The target is a TetR family transcriptional regulator C-terminal domain-containing protein from Streptomyces.

Target sequence: MTRGSWPASSCPQTNERVRQALRRIEGSLTECVQAAQRHGDLEPEAYTSEISQLLMAVNRGMEVMAKAGLDAAALERVADQAFEGLPLTARARSQRTPRPVVSDAP

Starting binder sequence: MSSSSSLSRIEILRVFIVLTNLFRFDEFEEVKESLLRILEDFYSESDDEDEREIFERAIDRLKGLSDRREYIIDFMDDFLTELAEAD

In silico complex, binder last:
Amino acid sequence: MTRGSWPASSCPQTNERVRQALRRIEGSLTECVQAAQRHGDLEPEAYTSEISQLLMAVNRGMEVMAKAGLDAAALERVADQAFEGLPLTARARSQRTPRPVVSDAP
Amino acid sequence: MSSSSSLSRIEILRVFIVLTNLFRFDEFEEVKESLLRILEDFYSESDDEDEREIFERAIDRLKGLSDRREYIIDFMDDFLTELAEAD
């Protein structure tokens, strides 16, 4: 079983719809980053468009790494590193205790 | 802390980026289960009434959702949009 790709339905139109839905979530990243800044999680001087583009690139890179054989726990660590580098406010840094999504890492 | 001391939007976003990528590992039931667990944790941790209503509706909707990848992805997009607009 190939873990670096979407599990097949046998229908190409279904796979295309899943791809389009993932692209919609990338569009929502911009809204979410802007909301995070309004909420006080990101420095007010931060360029949300640049952060959104960075997170879109990270999301696409995670796809490539999954196809290359990185497991789910390693992908979560990639995301953790990307988010640690964001220009977070002091309040957001004091609150940051990342909740593991991949619960069976060992 | 004040009642406006709500959950970090950056942590919610990180969780959702990771969840989106877990679909690549052919694990629909695990993604839905993880999403339910995390939303319930967010609900219990939030002191913000508006956030809690969003999380509660999301949990109820997710429990009734078919375990189709496209439906869960659409749900996640709808949830992120609703949360962003609530601010």

Every structure here is computed, and so is every verdict on whether a change helps, harms or maintains binding; nothing is measured.

## Variant 1

For R14Y, R69F and L80V in the binder, the model expects binding to fall sharply. The complex can no longer be placed reliably, so we can only ask what is given up. Binder R14, in helix 1, forms salt bridges with target E76 and D80, which tyrosine cannot do. That is a plausible cause, though the helix 4 changes also alter side chains that meet target V18 and C32. We keep the starting design.

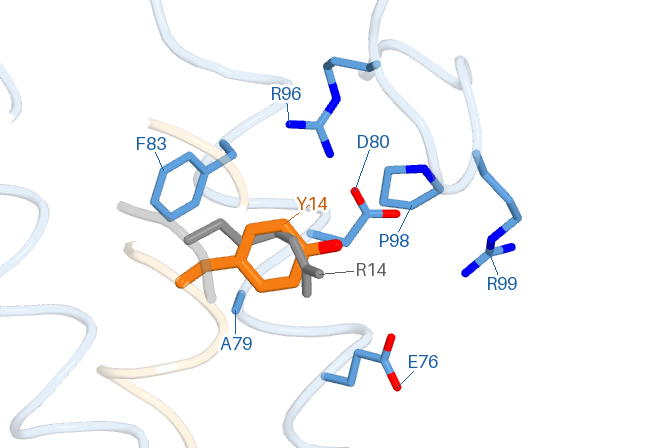
Binder change R14Y near target E76, D80, F83 and R99, with the old side chain gray, the new one orange and target residues blue. In every panel, a dashed line is a polar contact in that particular model; the text goes by what most predictions agree on, which may be fewer bonds.

## Variant 2

Predicted binding, given T20L and F25W, drops. Both of these helix 1 side chains grow, yet both make less contact. L20 only grazes target I25, and W25 leaves target D71, A72 and L75 to brush R3 and W6. Perhaps there is no room for the extra bulk.

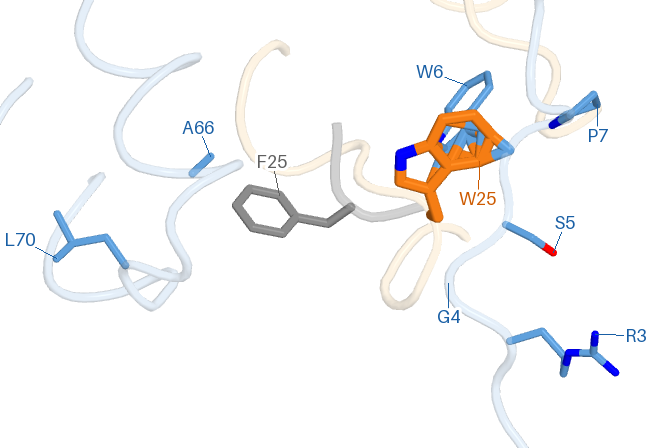
Binder change F25W near target R3, W6, A66 and L70.

## Variant 3

Were the binder to take on I38S and D41Q, the predicted result would be a large loss of binding. In helix 2, I38 lies against target R99 and V101, and D41 pairs with the charge of R99. Neither replacement keeps a stable contact. New contacts elsewhere apparently cannot make up for releasing the target's C-terminal tail.

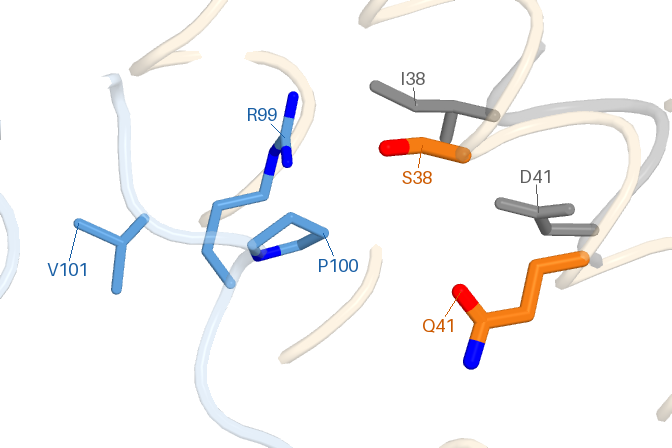
Binder changes I38S and D41Q near target R99, P100 and V101.

## Variant 4

Upon E45Q and D87M, the modelled complex forms less readily. Glutamine keeps the shape of binder E45 but drops its charge, and the salt bridge to target R99 fades to a faint touch. The binder's last residue only skims target A35 and R38 either way, so the lost charge pair is the likelier cause.

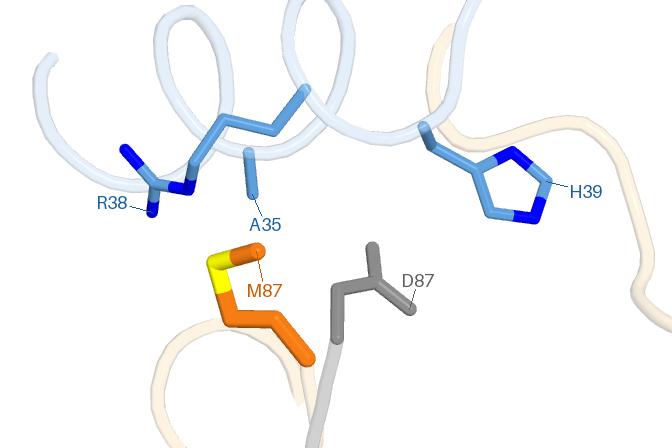
Binder change D87M near target A35, R38 and H39.

## Variant 5

R9L, I10L and D47S are predicted to make a much looser binder than the best design so far. Binder I10 nestles among target A36, L42, F83, L86 and L88, whereas L10 meets only D41. L9 trades target A36, H39 and D41 for A35, and the whole binder shifts. Position 47 stays clear of the target, so the trouble probably lies at the start of helix 1.

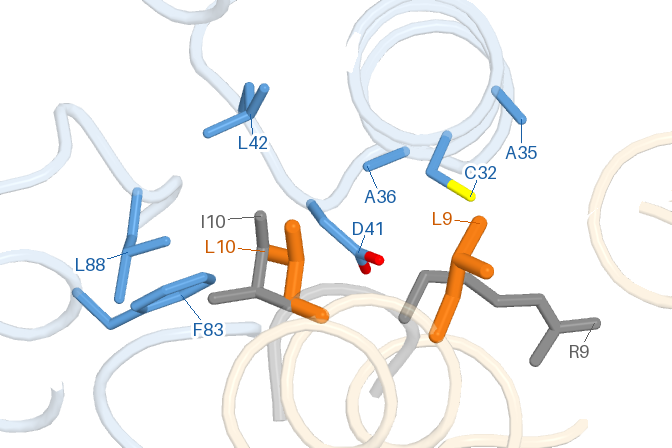
Binder changes I10L and R9L near target A35, A36, D41, L42, F83 and L88.

## Variant 6

For V15S, L22I and L80F, the model expects binding to fall steeply. Small, polar S15 loses the hydrophobic contact with target V101, and I22 moves from target V102 to A72, while F80 still meets target C32. The binder shifts again. Losing two holds on the tail may explain this, though we cannot separate the changes.

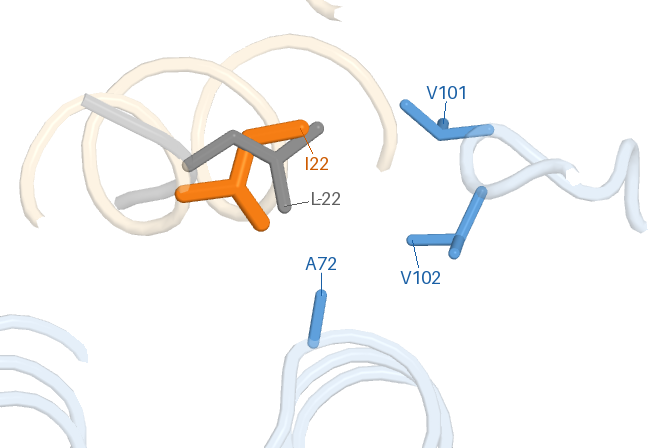
Binder change L22I near target A72, V101 and V102.

## Variant 7

Predicted binding, given R9L, F23P and R37M, drops a long way. This time L9 keeps the contacts of R9, P23 reaches target A72 and L75, and M37 remains marginal. Elsewhere, binder S6, L13 and R24 lose contacts with target H39, C32 and E63, respectively. Proline lacks the backbone hydrogen a helix needs, so it may distort helix 1.

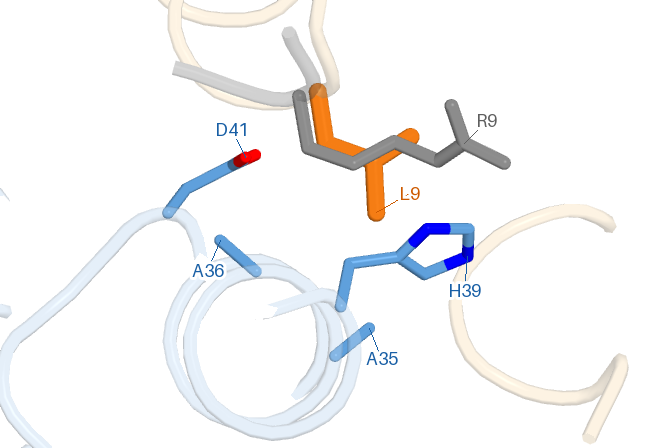
Binder change R9L near target A35, A36, H39 and D41.

## Variant 8

Were the binder to take on S3P and L7V, the predicted result would be an improvement in binding. Both sit in its N-terminal loop. Position 3 stays off the target, and position 7 only brushes target H39, before and after. Binder R37 gains a hydrogen bond to the backbone of target P100, but the contacts offer no clear explanation. We carry both changes forward.

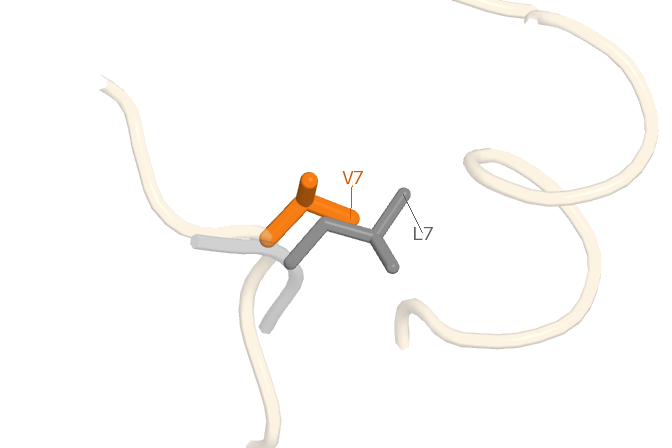
Binder change L7V, with no target residue close enough to be drawn.

## Variant 9

Upon D26L, the modelled complex forms more readily. In the loop after helix 1, the aspartate has no lasting partner, while leucine rests against target V102. Binder L22 also gains target L75, although binder L13 and I17 each lose a contact. A nonpolar side chain seems to suit this hydrophobic neighborhood better than a charge. L26 joins the best design so far.

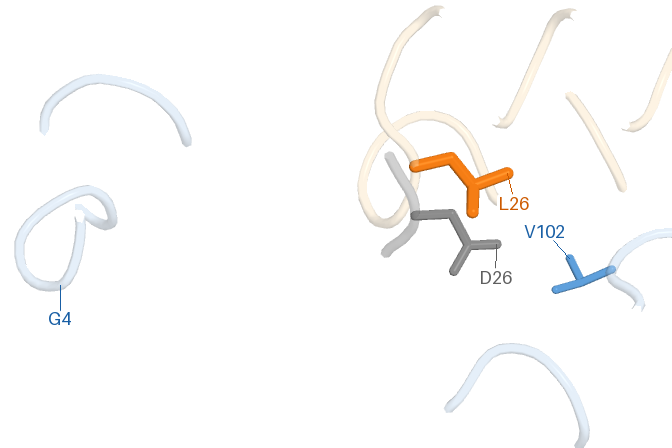
Binder change D26L near target G4 and V102.

## Variant 10

S2A, F25V and D77A are predicted to make a tighter binder than the best design so far. F25 now touches target A66 and L75; the smaller valine keeps both and adds A72. Binder L13 and I17 regain target F83 and M62, suggesting that helix 1 seats better. A77 still touches target R24 but gives up a salt bridge to it and a hydrogen bond to target S28. Position 2 makes no contact. We keep all three, without knowing which deserves the credit.

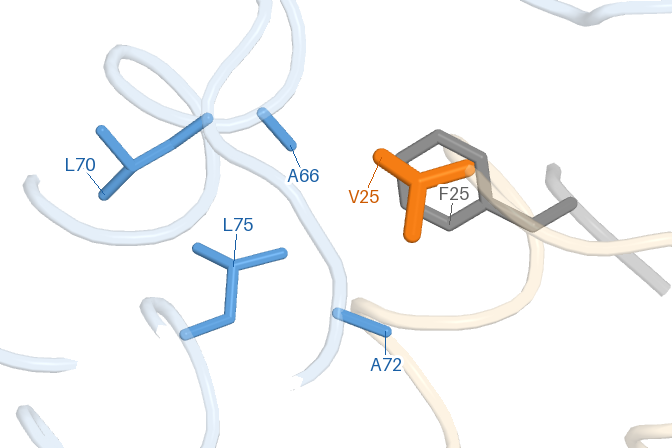
Binder change F25V near target A66, L70, A72 and L75.

## Variant 11

For F42M and I73M, the model expects binding to fall. Binder position 42 touches target R99 either way. In helix 4, I73 fits against target A21, L22 and I25, while methionine keeps only L22 and adds V18. The branched isoleucine may fill this patch better than a long, flexible chain.

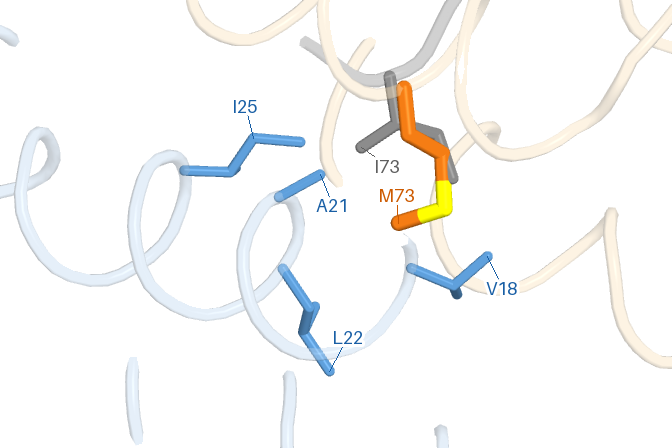
Binder change I73M near target V18, A21, L22 and I25.

## Variant 12

Predicted binding, given R24N, D74E and T81S, stays about level. The binder's R24 touches target W6 and A66 and pairs with E63, but also sits near the positive K67. Asparagine gives up those contacts, sheds the repulsion and lies against K67. E74 swaps a salt bridge with target R24 for one with target R17, and position 81 remains peripheral. Gains and losses may cancel, and we keep the best design so far.

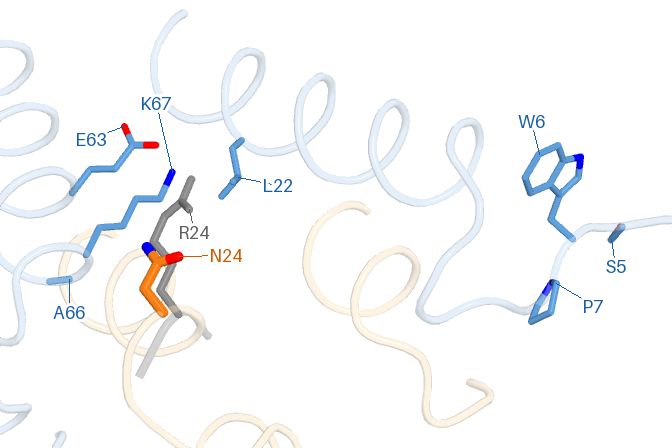
Binder change R24N near target W6, E63, A66 and K67.

## Variant 13

Were the binder to take on R24A, E30P and E70Q, the predicted result would be a loss of binding. A24 hardly reaches target A66, and Q70 loses most of the contact that E70 has with target R17 and V18. Position 30 is off the interface, though proline could disturb helix 2. Since the previous variant tolerates losing the same arginine, we cannot simply blame its salt bridge.

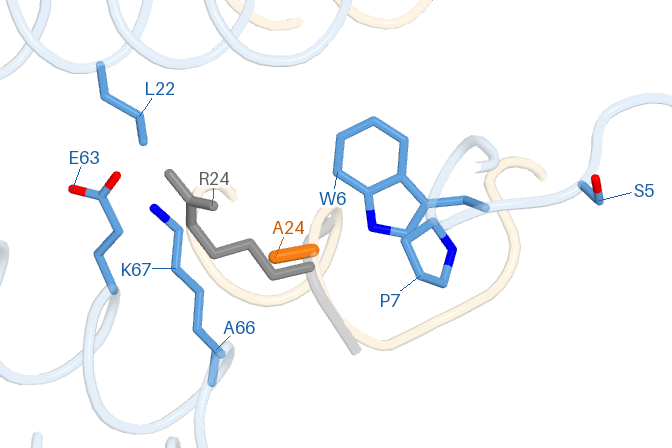
Binder change R24A near target W6, E63, A66 and K67.

## Variant 14

Upon R9G, the modelled complex forms less readily. Glycine keeps the backbone hydrogen bond to target D41, but loses the contact with target A36 and the packing and hydrogen bond with H39. Binder S6 also lets go of H39. This single change suggests that the arginine side chain matters, though glycine may also loosen the helix.

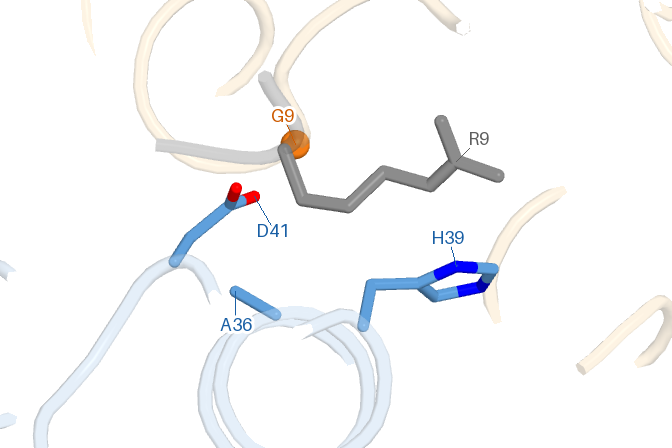
Binder change R9G near target A36, H39 and D41.

## Variant 15

R14K and V15E are predicted to make a far looser binder than the best design so far. Lysine keeps target D80 and F83 but loses E76 and the hydrogen bond to the R99 backbone, perhaps because it lacks arginine's broad, forked tip. Charged E15 leaves target V101, as do binder V18 and L19. Either change could account for the loss.

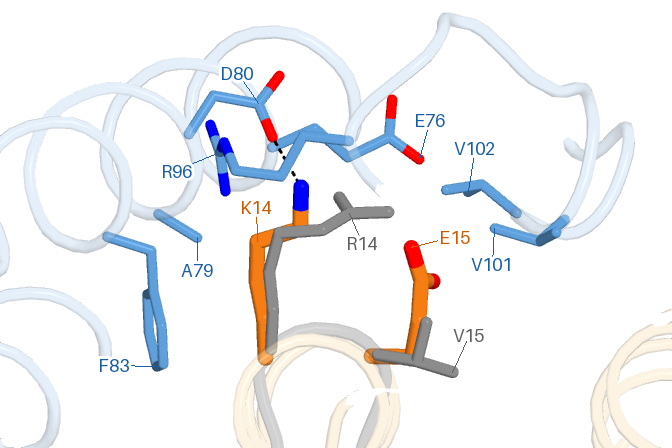
Binder changes R14K and V15E near target E76, D80, F83, R96 and V101.

## Variant 16

For E45R, the model expects binding to fall sharply. Reversing the charge removes the salt bridge to target R99, and the new arginine bonds to the backbone of target R96 instead. Binder R14 also loses target E76, and binder V18 loses V101. Together with the earlier E45Q variant, this argues for a negative charge here.

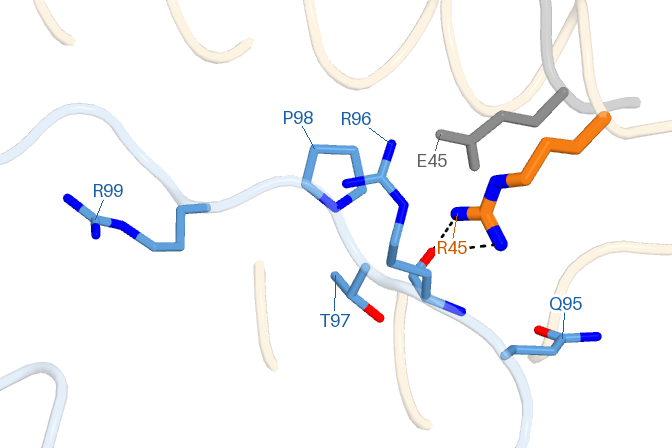
Binder change E45R near target R96, T97, P98 and R99.

## Variant 17

Predicted binding, given R9A and I73L, drops. A9 keeps target A36 and the backbone bond to D41 but loses H39. As with every replacement of R9, the hydrogen bond from binder S6 to H39 disappears too. L73 keeps target L22 and I25 but, like methionine, misses A21. Both changes may contribute.

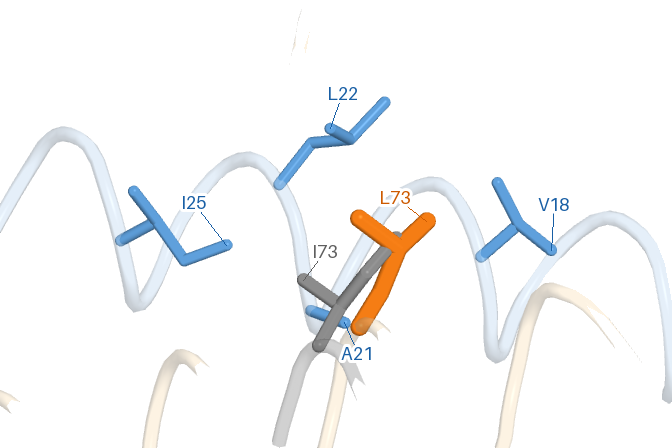
Binder change I73L near target V18, A21, L22 and I25.

## The overall best design

The best design is variant 10, carrying S2A, S3P, L7V, F25V, D26L and D77A. It is predicted to bind far better than the start, and its interface is modelled with confidence.

Final binder sequence: MAPSSSVSRIEILRVFIVLTNLFRVLEFEEVKESLLRILEDFYSESDDEDEREIFERAIDRLKGLSDRREYIIDFMADFLTELAEAD

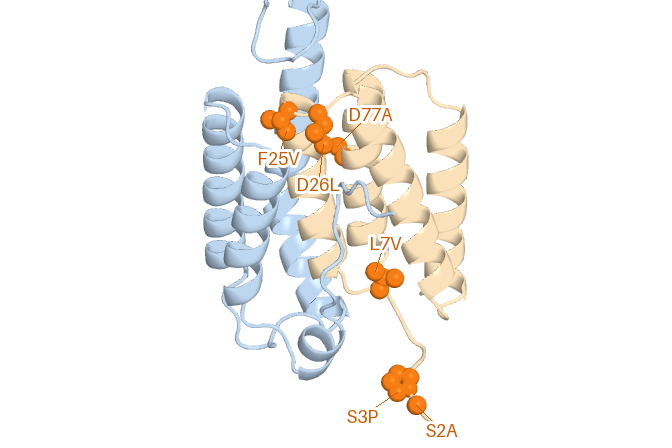
The whole final complex, with the target pale blue, the binder pale orange and the side chains that differ from the start as orange spheres.

So what does this target want? The predictions favor a binder whose helix 1 carries much of the interface. That means R9 against target H39, I10 in the hydrophobic pocket around target F83, and R14 bridging target E76 and D80. At the far end, they favor a compact nonpolar residue at 25, facing target A66, A72 and L75, and leucine over aspartate at 26.

They also favor holding the target's tail, with hydrophobic binder residues 15, 19, 22 and 38 against V101 and V102, and acidic E45 against R99. On helix 4, I73 appears to suit the patch of target A21, L22 and I25, while the polar contacts of binder positions 24, 74 and 77 look more negotiable.

The predictions disfavor a positive charge at 45 and glycine at 9. With less certainty, because these changes come in groups, they disfavor replacing R14, polar residues at 15 or 38, extra bulk at 20 and 25, and prolines within the helices.